Minibinder mutations at the surface of a Ferrimonas TetR-family regulator

Target, a TetR-family transcriptional regulator from Ferrimonas: MARISAAQREENLARYRQGVVELFWQVGWDELTYGRLSEHLGVRSSTLQAYFPNREAFGDCLKGKVFPVFIGFLDLSSRQGLVSSWTQALEEPRFRMVLELLLGNLVGKYPTDLGRQGLARLNTLLTEQLGEAAQQDLELLLGRSVLAIAQS

Starting binder: HHPPLSRSERLRERREEILRMIYNKKIQIRIIIEFMLEAEAEGGDADGAANREPREALEEKERELREDLRELAAVEREIAAQ

The two are predicted to dock like this:
């Protein structure tokens, strides 16, 4: 097999990262696997493992791409607004998918640095925007989120 | 047991509501842009296809902000006409 250039490798990475994002919105985090990605892209799983050594690498692709969608559901102007808008957003499929991505990386069989970093980033975002008391709101909302997901 | 709001009170209440909506949308837009810039710096991916969902979220908020600004102007004209 011929060696590929750095430019070709970068182009492949961009294409494969796009495929991860596309597949995530189709099937969600739990079903985002090398096998499904291989089928989606028409690329061998072994090739994909050279670009994505583990599932955390899939999560790295998603973090900056999907969190803007999550933020778009939230009223960040007040603590009351945050609680109301998040609770309502639990009815929205894309909001739940991003939330399940976060939770799956925190409490699943193999919790990741991505999950811890995502939670920390969310906590910092909310406390910087709304004050330290927003940490209590986040705790409440994560609990509501787990209950809503369990009831679906 | 609250008395009904006067027209003037309804207009002022509506204005304050719109201002809160505008404030929130500006916050949302700033944060969305920060995440898009962080993702570009880490991945080097400026490709529009990979950024479709974040870009759509940003564009939706920008459209909503423009509508809020138009509504604010209308409410302020009505207040000034009192």
């Amino acid at each position: 097999m011929a060696r590929i250039s750095a430019a070709q490798r970068e182009e492949n990475l961009a294409r494969y990262r796009q495929g991860v994002v596309e597949l995530f919105w189709q099937v969600g985090w739990d079903e985002l696997t090398y096998g499904r990605l291989s089928e989606h892209l028409g690329v061998r799983s072994s090739t994909l493992q050279a670009y994505f050594p583990n599932r955390e690498a899939f999560g790295d692709c998603l973090k900056g791409k999907v969190f803007p969608v999550f933020i778009g559901f939230l009223d960040l102007s007040s603590r009351q607004g945050l609680v109301s808008s998040w609770t309502q957003a639990l009815e929205e499929p894309r909001f739940r998918m991003v939330l399940e991505l976060l939770l799956g990386n925190l409490v699943g069989k193999y919790p990741t640095d991505l999950g811890r970093q995502g939670l920390a980033r969310l906590n910092t975002l909310l406390t910087e925007q709304l004050g330290e008391a927003a940490q209590q709101d986040l705790e409440l909302l994560l609990g509501r989120s787990v209950l809503a997901i369990a009831q679906s | 047991h609250h008395p009904p709001l006067s027209r003037s009170e309804r207009l002022r209440e509506r204005r304050e509501e719109i201002l809160r909506m505008i404030y929130n949308k500006k916050i949302q837009i700033r944060i969305i842009i920060e995440f898009m810039l962080e993702a570009e710096a880490e991945g080097g991916d400026a490709d529009g296809a990979a950024n479709r969902e974040p870009r759509e979220a940003l564009e939706e908020k920008e459209r909503e902000l423009r509508e809020d600004l138009r509504e604010l102007a209308a409410v302020e004209r009505e207040i000034a006409a009192q």

The site centres on a largely hydrophobic target helix carrying F67, P68, I71 and G72, flanked by loops bearing K65 and L74 to S77. Neighbouring target helices contribute Q18, W25, R121, L125 and Q129. The binder presents two helices and their connecting loop. All structures and binding outcomes here are computed, not measured.

Each candidate is made from the incumbent, the best design so far. Residues belong to the binder unless assigned to the target.

Candidate 1. D45E and N51T alter the loop, where D45 has no lasting contact and N51 rests against target K65. With these installed, the binder is predicted to be about equivalent, and neither is kept. Neither new residue holds a contact, but the pose shifts and E53 moves from target W25 to K65, possibly compensating.

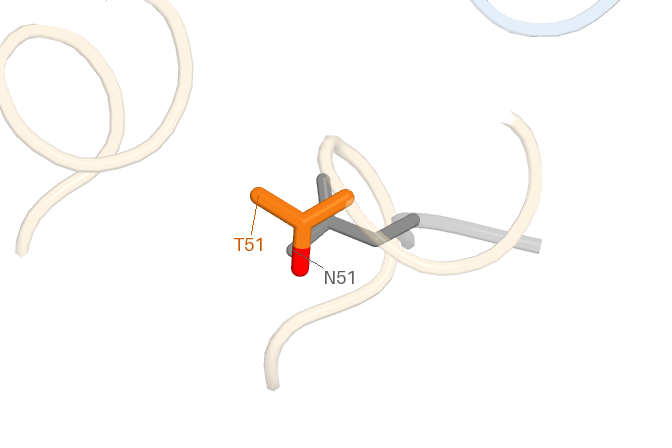
N51T, with the old binder laid onto the new pose and no target residue near enough to draw; close-ups show old side chains gray, new ones orange and target residues blue. These views use one predicted model apiece and draw its polar contacts as dashes; the text follows the consensus of the predictions, so the two can differ.

Candidate 2. Q28H replaces a glutamine that hydrogen-bonds to the target backbone at I71, G72 and L74, while E53M replaces a glutamate lying against target W25. The predicted binding is weakened, and the incumbent stays. M53 adds contact with target V21, but H28 loses the G72 bond and N24 its bond to target L74. The rigid ring may fit this backbone less well.

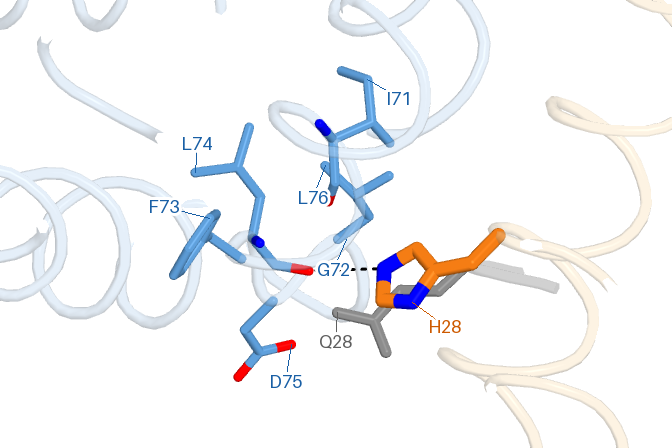
Q28H beside target I71 to L76.

Candidate 3. Q28M changes the same glutamine, and E34Q a residue that only grazes target R121. Following these mutations, the target is expected to be bound far worse, so both are dropped. Q34 remains marginal, while M28 touches target I71 and G72 without hydrogen bonds. Losing those bonds with nothing in return plausibly explains the cost.

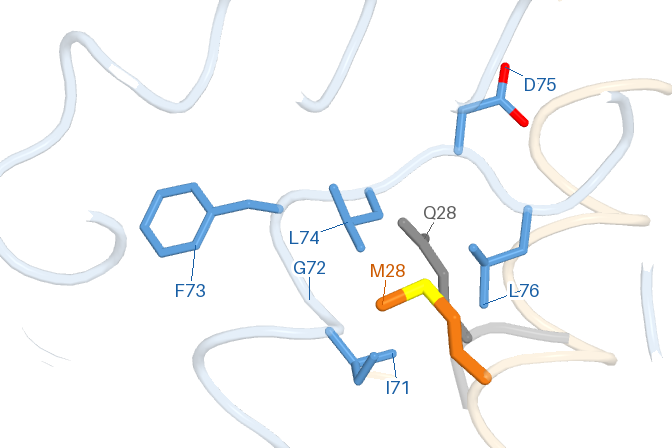
Q28M beside target I71 to L76.

Candidate 4. A50S alters a residue that touches target Q18 and bonds to it through the backbone, and P54A one that meets target K65 and P68. The pair is probably indistinguishable from the incumbent in modelled binding and is not kept. S50 only brushes the target, A54 retains P68, and F35 gains target I71, perhaps offsetting the losses.

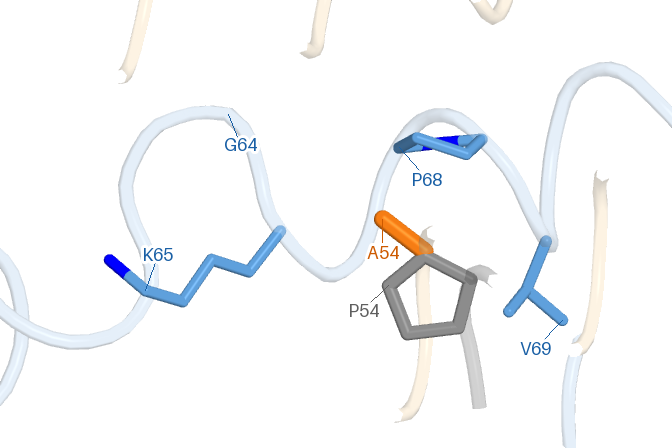
P54A near target K65, P68 and V69.

Candidate 5. Y23W enlarges a ring lying against target S77, and N24T replaces an asparagine bonded to the target backbone at L74 and L76. With both installed, the binder is predicted to be inferior, and the incumbent stands. W23 keeps S77, while T24 trades the backbone bonds for one to target D75. Branched threonine may suit this loop poorly, though its effect is not isolated.

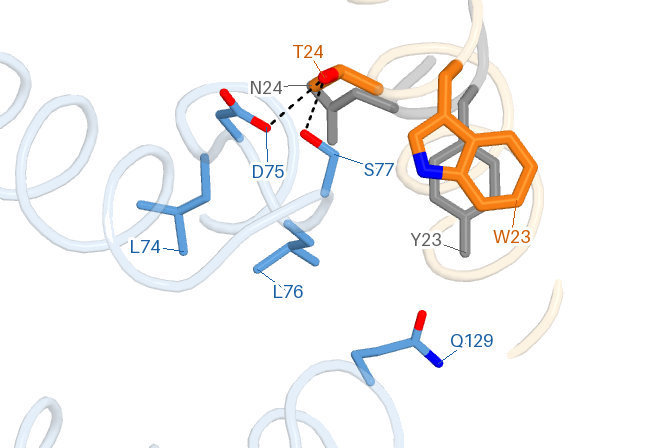
N24T and Y23W near target L74 to S77.

Candidate 6. I32G, F35V and E38R alter the centre: I32 covers target P68 and I71, F35 meets target F67, P68 and R121, and E38 forms a salt bridge with R121. Computed binding is greatly weakened, and the set is rejected. No reliable complex emerges. Lost hydrophobic surface, a helix-destabilizing glycine and a positive charge facing R121 could each contribute.

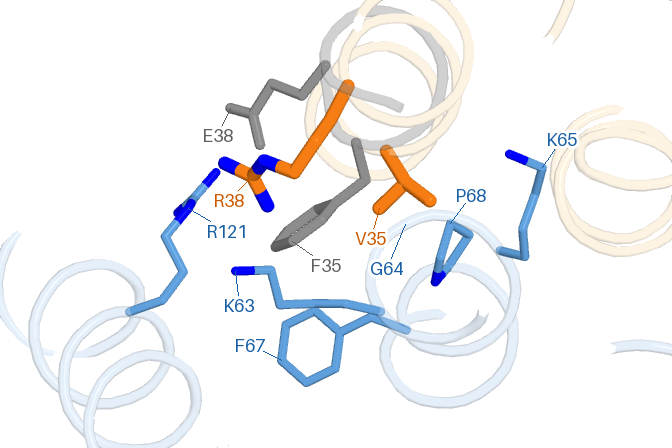
F35V and E38R laid onto the earlier pose, near target F67, P68 and R121.

Candidate 7. I27F replaces a contact with target L76 and Q129, and R30F a hydrogen bond to Q129. The target is expected to be bound far worse, and neither mutation is retained. The binder cannot be placed with confidence. The bulky rings may crowd this edge, and phenylalanine cannot supply the hydrogen bond.

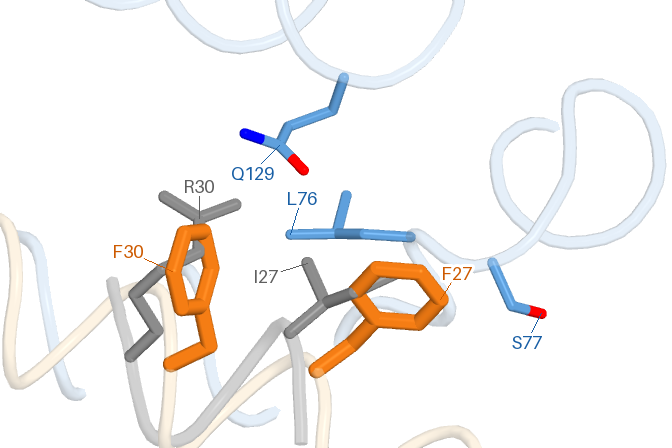
I27F and R30F near target L76, S77 and Q129.

Candidate 8. N24A removes the asparagine bonded to the target's L74 and L76 backbone, and I31V shortens a side chain touching target I71 and L125. Modelled binding is probably tighter, and this becomes the incumbent. A24 nestles against target L76 and S77, and V31 keeps I71. Elsewhere, Q28 reaches target L76 and E56 forms a salt bridge with target R94. Smaller side chains may let the binder settle more favourably, and N24's bonds appear dispensable.

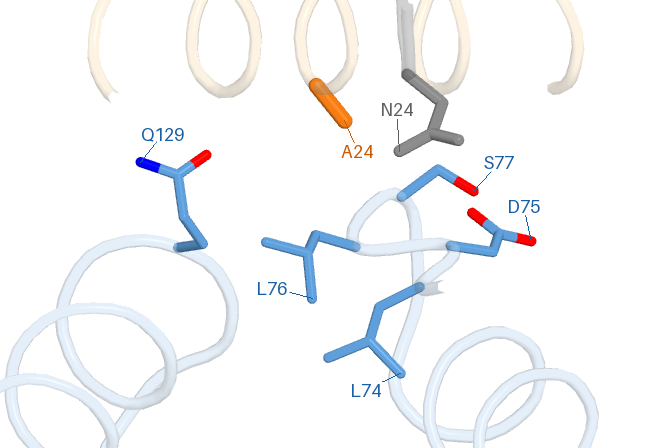
N24A beside target L74 to S77.

Candidate 9. E38I, A49K and K61Y replace, respectively, the salt bridge to target R121, a contact with target Q18 and a hydrogen bond to the target's G72 backbone. The binder is predicted to be markedly inferior, so the incumbent remains. No dependable binding geometry results. As in candidate 6, R121 loses its acidic partner, a possible but unproven cause.

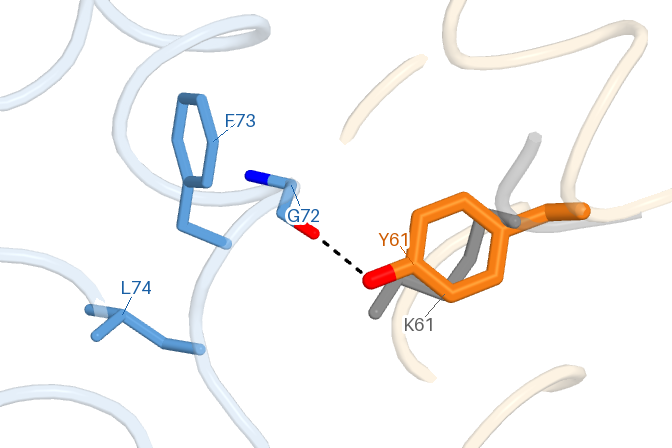
K61Y near target G72, F73 and L74.

Candidate 10. E42R reverses a charge at the fringe of target R17, and P54A again replaces the proline touching target K65 and P68. Predicted binding is improved, and both are carried forward. R42 forms a salt bridge with target D60 and lies along target K63 despite their like charges, while A54 keeps P68. The new bridge may help, since P54A brought no evident gain in candidate 4, although the backgrounds differ.

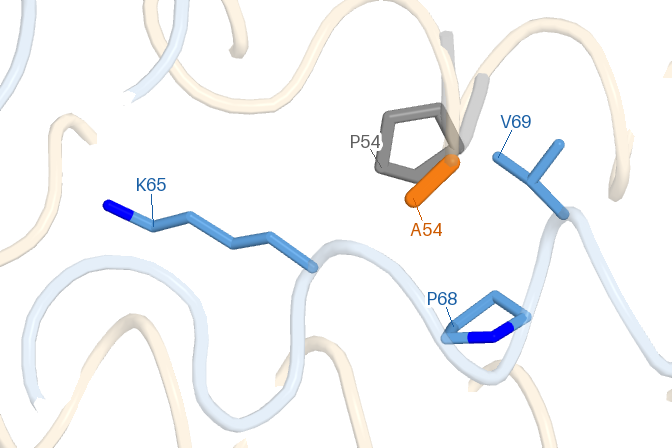
P54A near target K65, P68 and V69.

Candidate 11. F35L shrinks the ring contacting target G64, F67, P68 and R121, R42E removes the bridge to target D60, and E53F replaces a glutamate touching target R94 and bonded to target W25. The target is expected to be bound about as well as before, and the incumbent stays. L35 keeps F67 and P68, F53 lies against W25 and R94, and E42 now pairs with target R17 and K63. This mixed-charge patch apparently accommodates either sign at position 42.

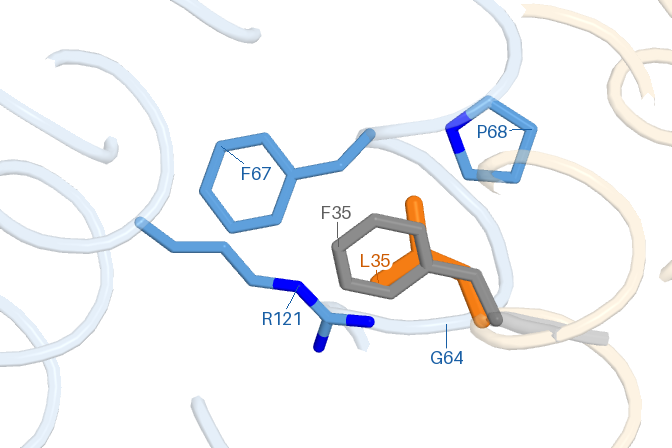
F35L near target G64, F67, P68 and R121.

Candidate 12. Q28M replaces the glutamine now bonded to the target backbone at I71 and L74, F35D replaces the central ring, and G43D alters a glycine with no lasting contact. Modelled binding is probably tighter, and all three enter the incumbent. D35 takes over the salt bridge to target R121 from E38, and D43 pairs with target R17 and K65. M28 lies against target I71 and L76, the latter a contact it lacked in candidate 3. That greasier setting and the new charge pairs may outweigh the lost hydrogen bonds, but no mutation can be credited alone.

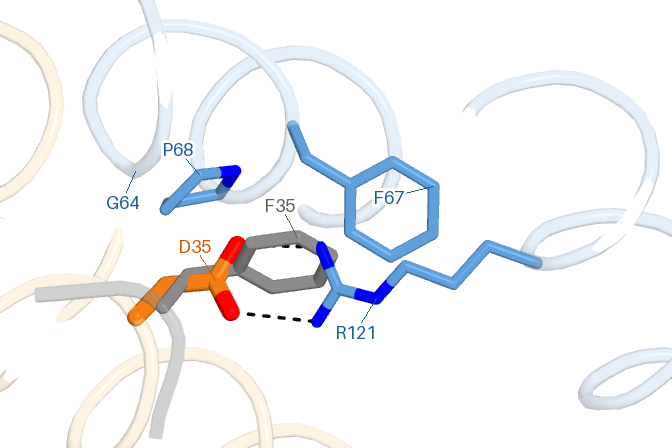
F35D near target G64, F67, P68 and R121.

Candidate 13. A49P and A57V enlarge alanines that skim target Q18 and target P68 and V69, respectively. The binder is predicted to be equivalent, and neither is kept. P49 meets Q18 and V57 meets V69, but N51 leaves target K65 and E53 loses its bond to target W25. Gains and losses may cancel.

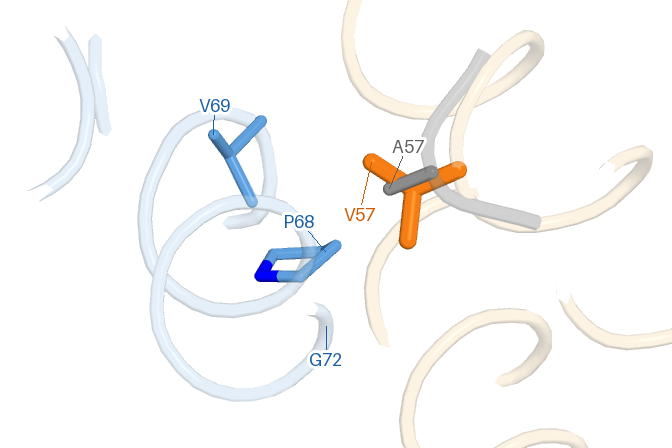
A57V near target P68, V69 and G72.

Candidate 14. A49I and A50M enlarge loop residues beside target Q18, which A49 grazes and A50 touches. Computed binding is essentially unchanged, leaving the incumbent in place. I49 finds no stable partner, while M50 spans target R17 and Q18. Extra hydrophobic bulk seems to earn little against these polar residues.

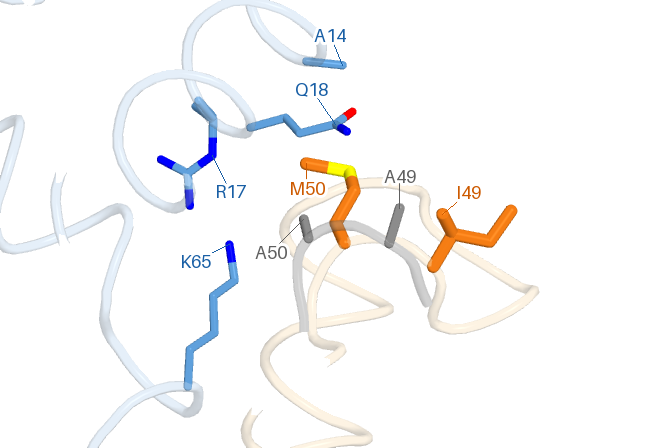
A50M and A49I near target R17, Q18 and K65.

Candidate 15. Y23R, M36L and A49P alter a tyrosine now clear of the target, a methionine skirting target G64 and the alanine near target Q18. The target is expected to be bound about equally well, and none is retained. R23 stays clear, L36 remains marginal and P49 meets Q18, consistent with peripheral roles.

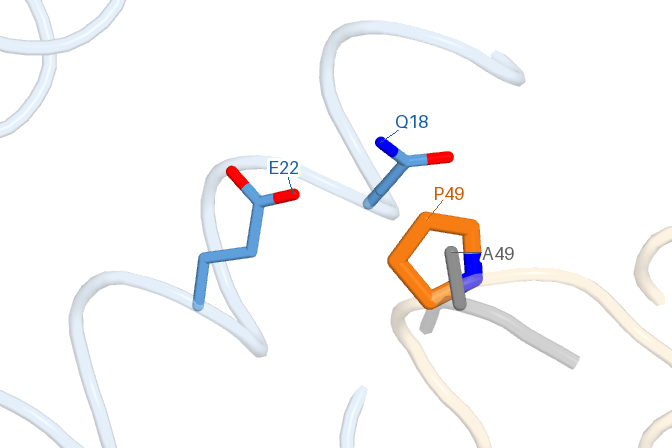
A49P near target Q18 and E22.

Candidate 16. R20N replaces an arginine that only brushes target S77, and N51T again removes the asparagine beside target K65. Modelled binding is probably far looser, and the incumbent holds. No trustworthy pose is obtained. Because N51T was tolerated in candidate 1, R20N is the likelier cause, although its slight contact does not explain why.

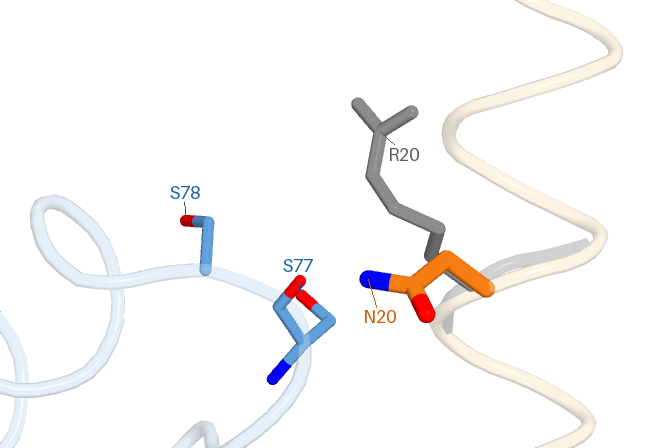
R20N laid onto the earlier pose, near target S77 and S78.

Candidate 17. R20I changes the same arginine, and A54S puts a hydroxyl on the residue touching target P68. The binder is predicted to be far inferior, and both are discarded. Again the placement is unreliable. R20 may support the binder's own helix or charge balance, though serine could also weaken the P68 contact.

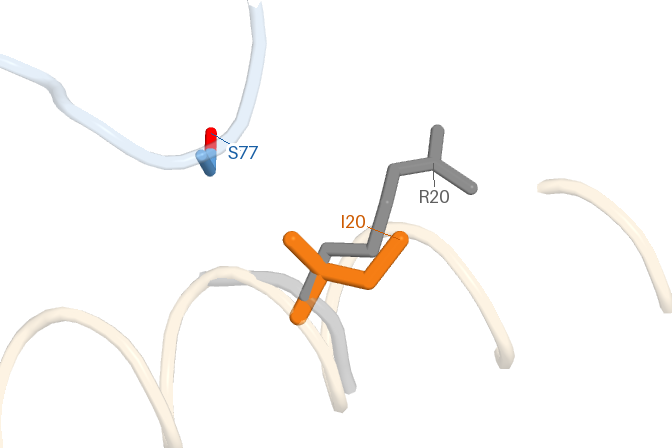
R20I laid onto the earlier pose, near target S77.

Candidate 12 is the best design overall, with a confidently modelled interface and predicted binding far better than the start. It carries N24A, Q28M, I31V, F35D, E42R, G43D and P54A.

Final binder: HHPPLSRSERLRERREEILRMIYAKKIMIRVIIEDMLEAEARDGDADGAANREAREALEEKERELREDLRELAAVEREIAAQ

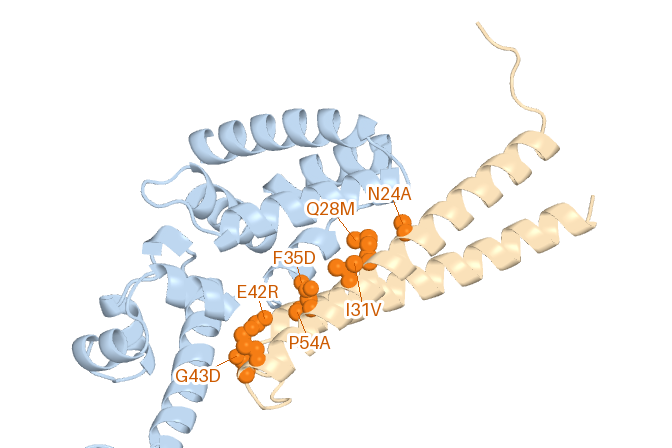
The final complex, target pale blue and binder pale orange, with side chains that differ from the start as orange spheres.

The predictions favor a nonpolar core of modest side chains: A24, M28, V31, I32 and A54 covering target F67, P68, I71 and L76, with I27 against target Q129. Methionine at 28 is favored only in the later setting, where it reaches L76. Around this core they favor acids facing the target's basic residues: D35 for R121, D43 for R17 and K65, and E53 and E56 for R94. K61 bonds to the target's G72 backbone, and position 42 appears to accept either charge beside target K63. Added bulk at 49, 50 and 57 brings no predicted benefit. With the caution that every mutation was tested alongside others, the predictions argue against aromatic rings at 27 and 30, stripping side chains from the core at 32, leaving target R121 without an acidic partner, and replacing R20.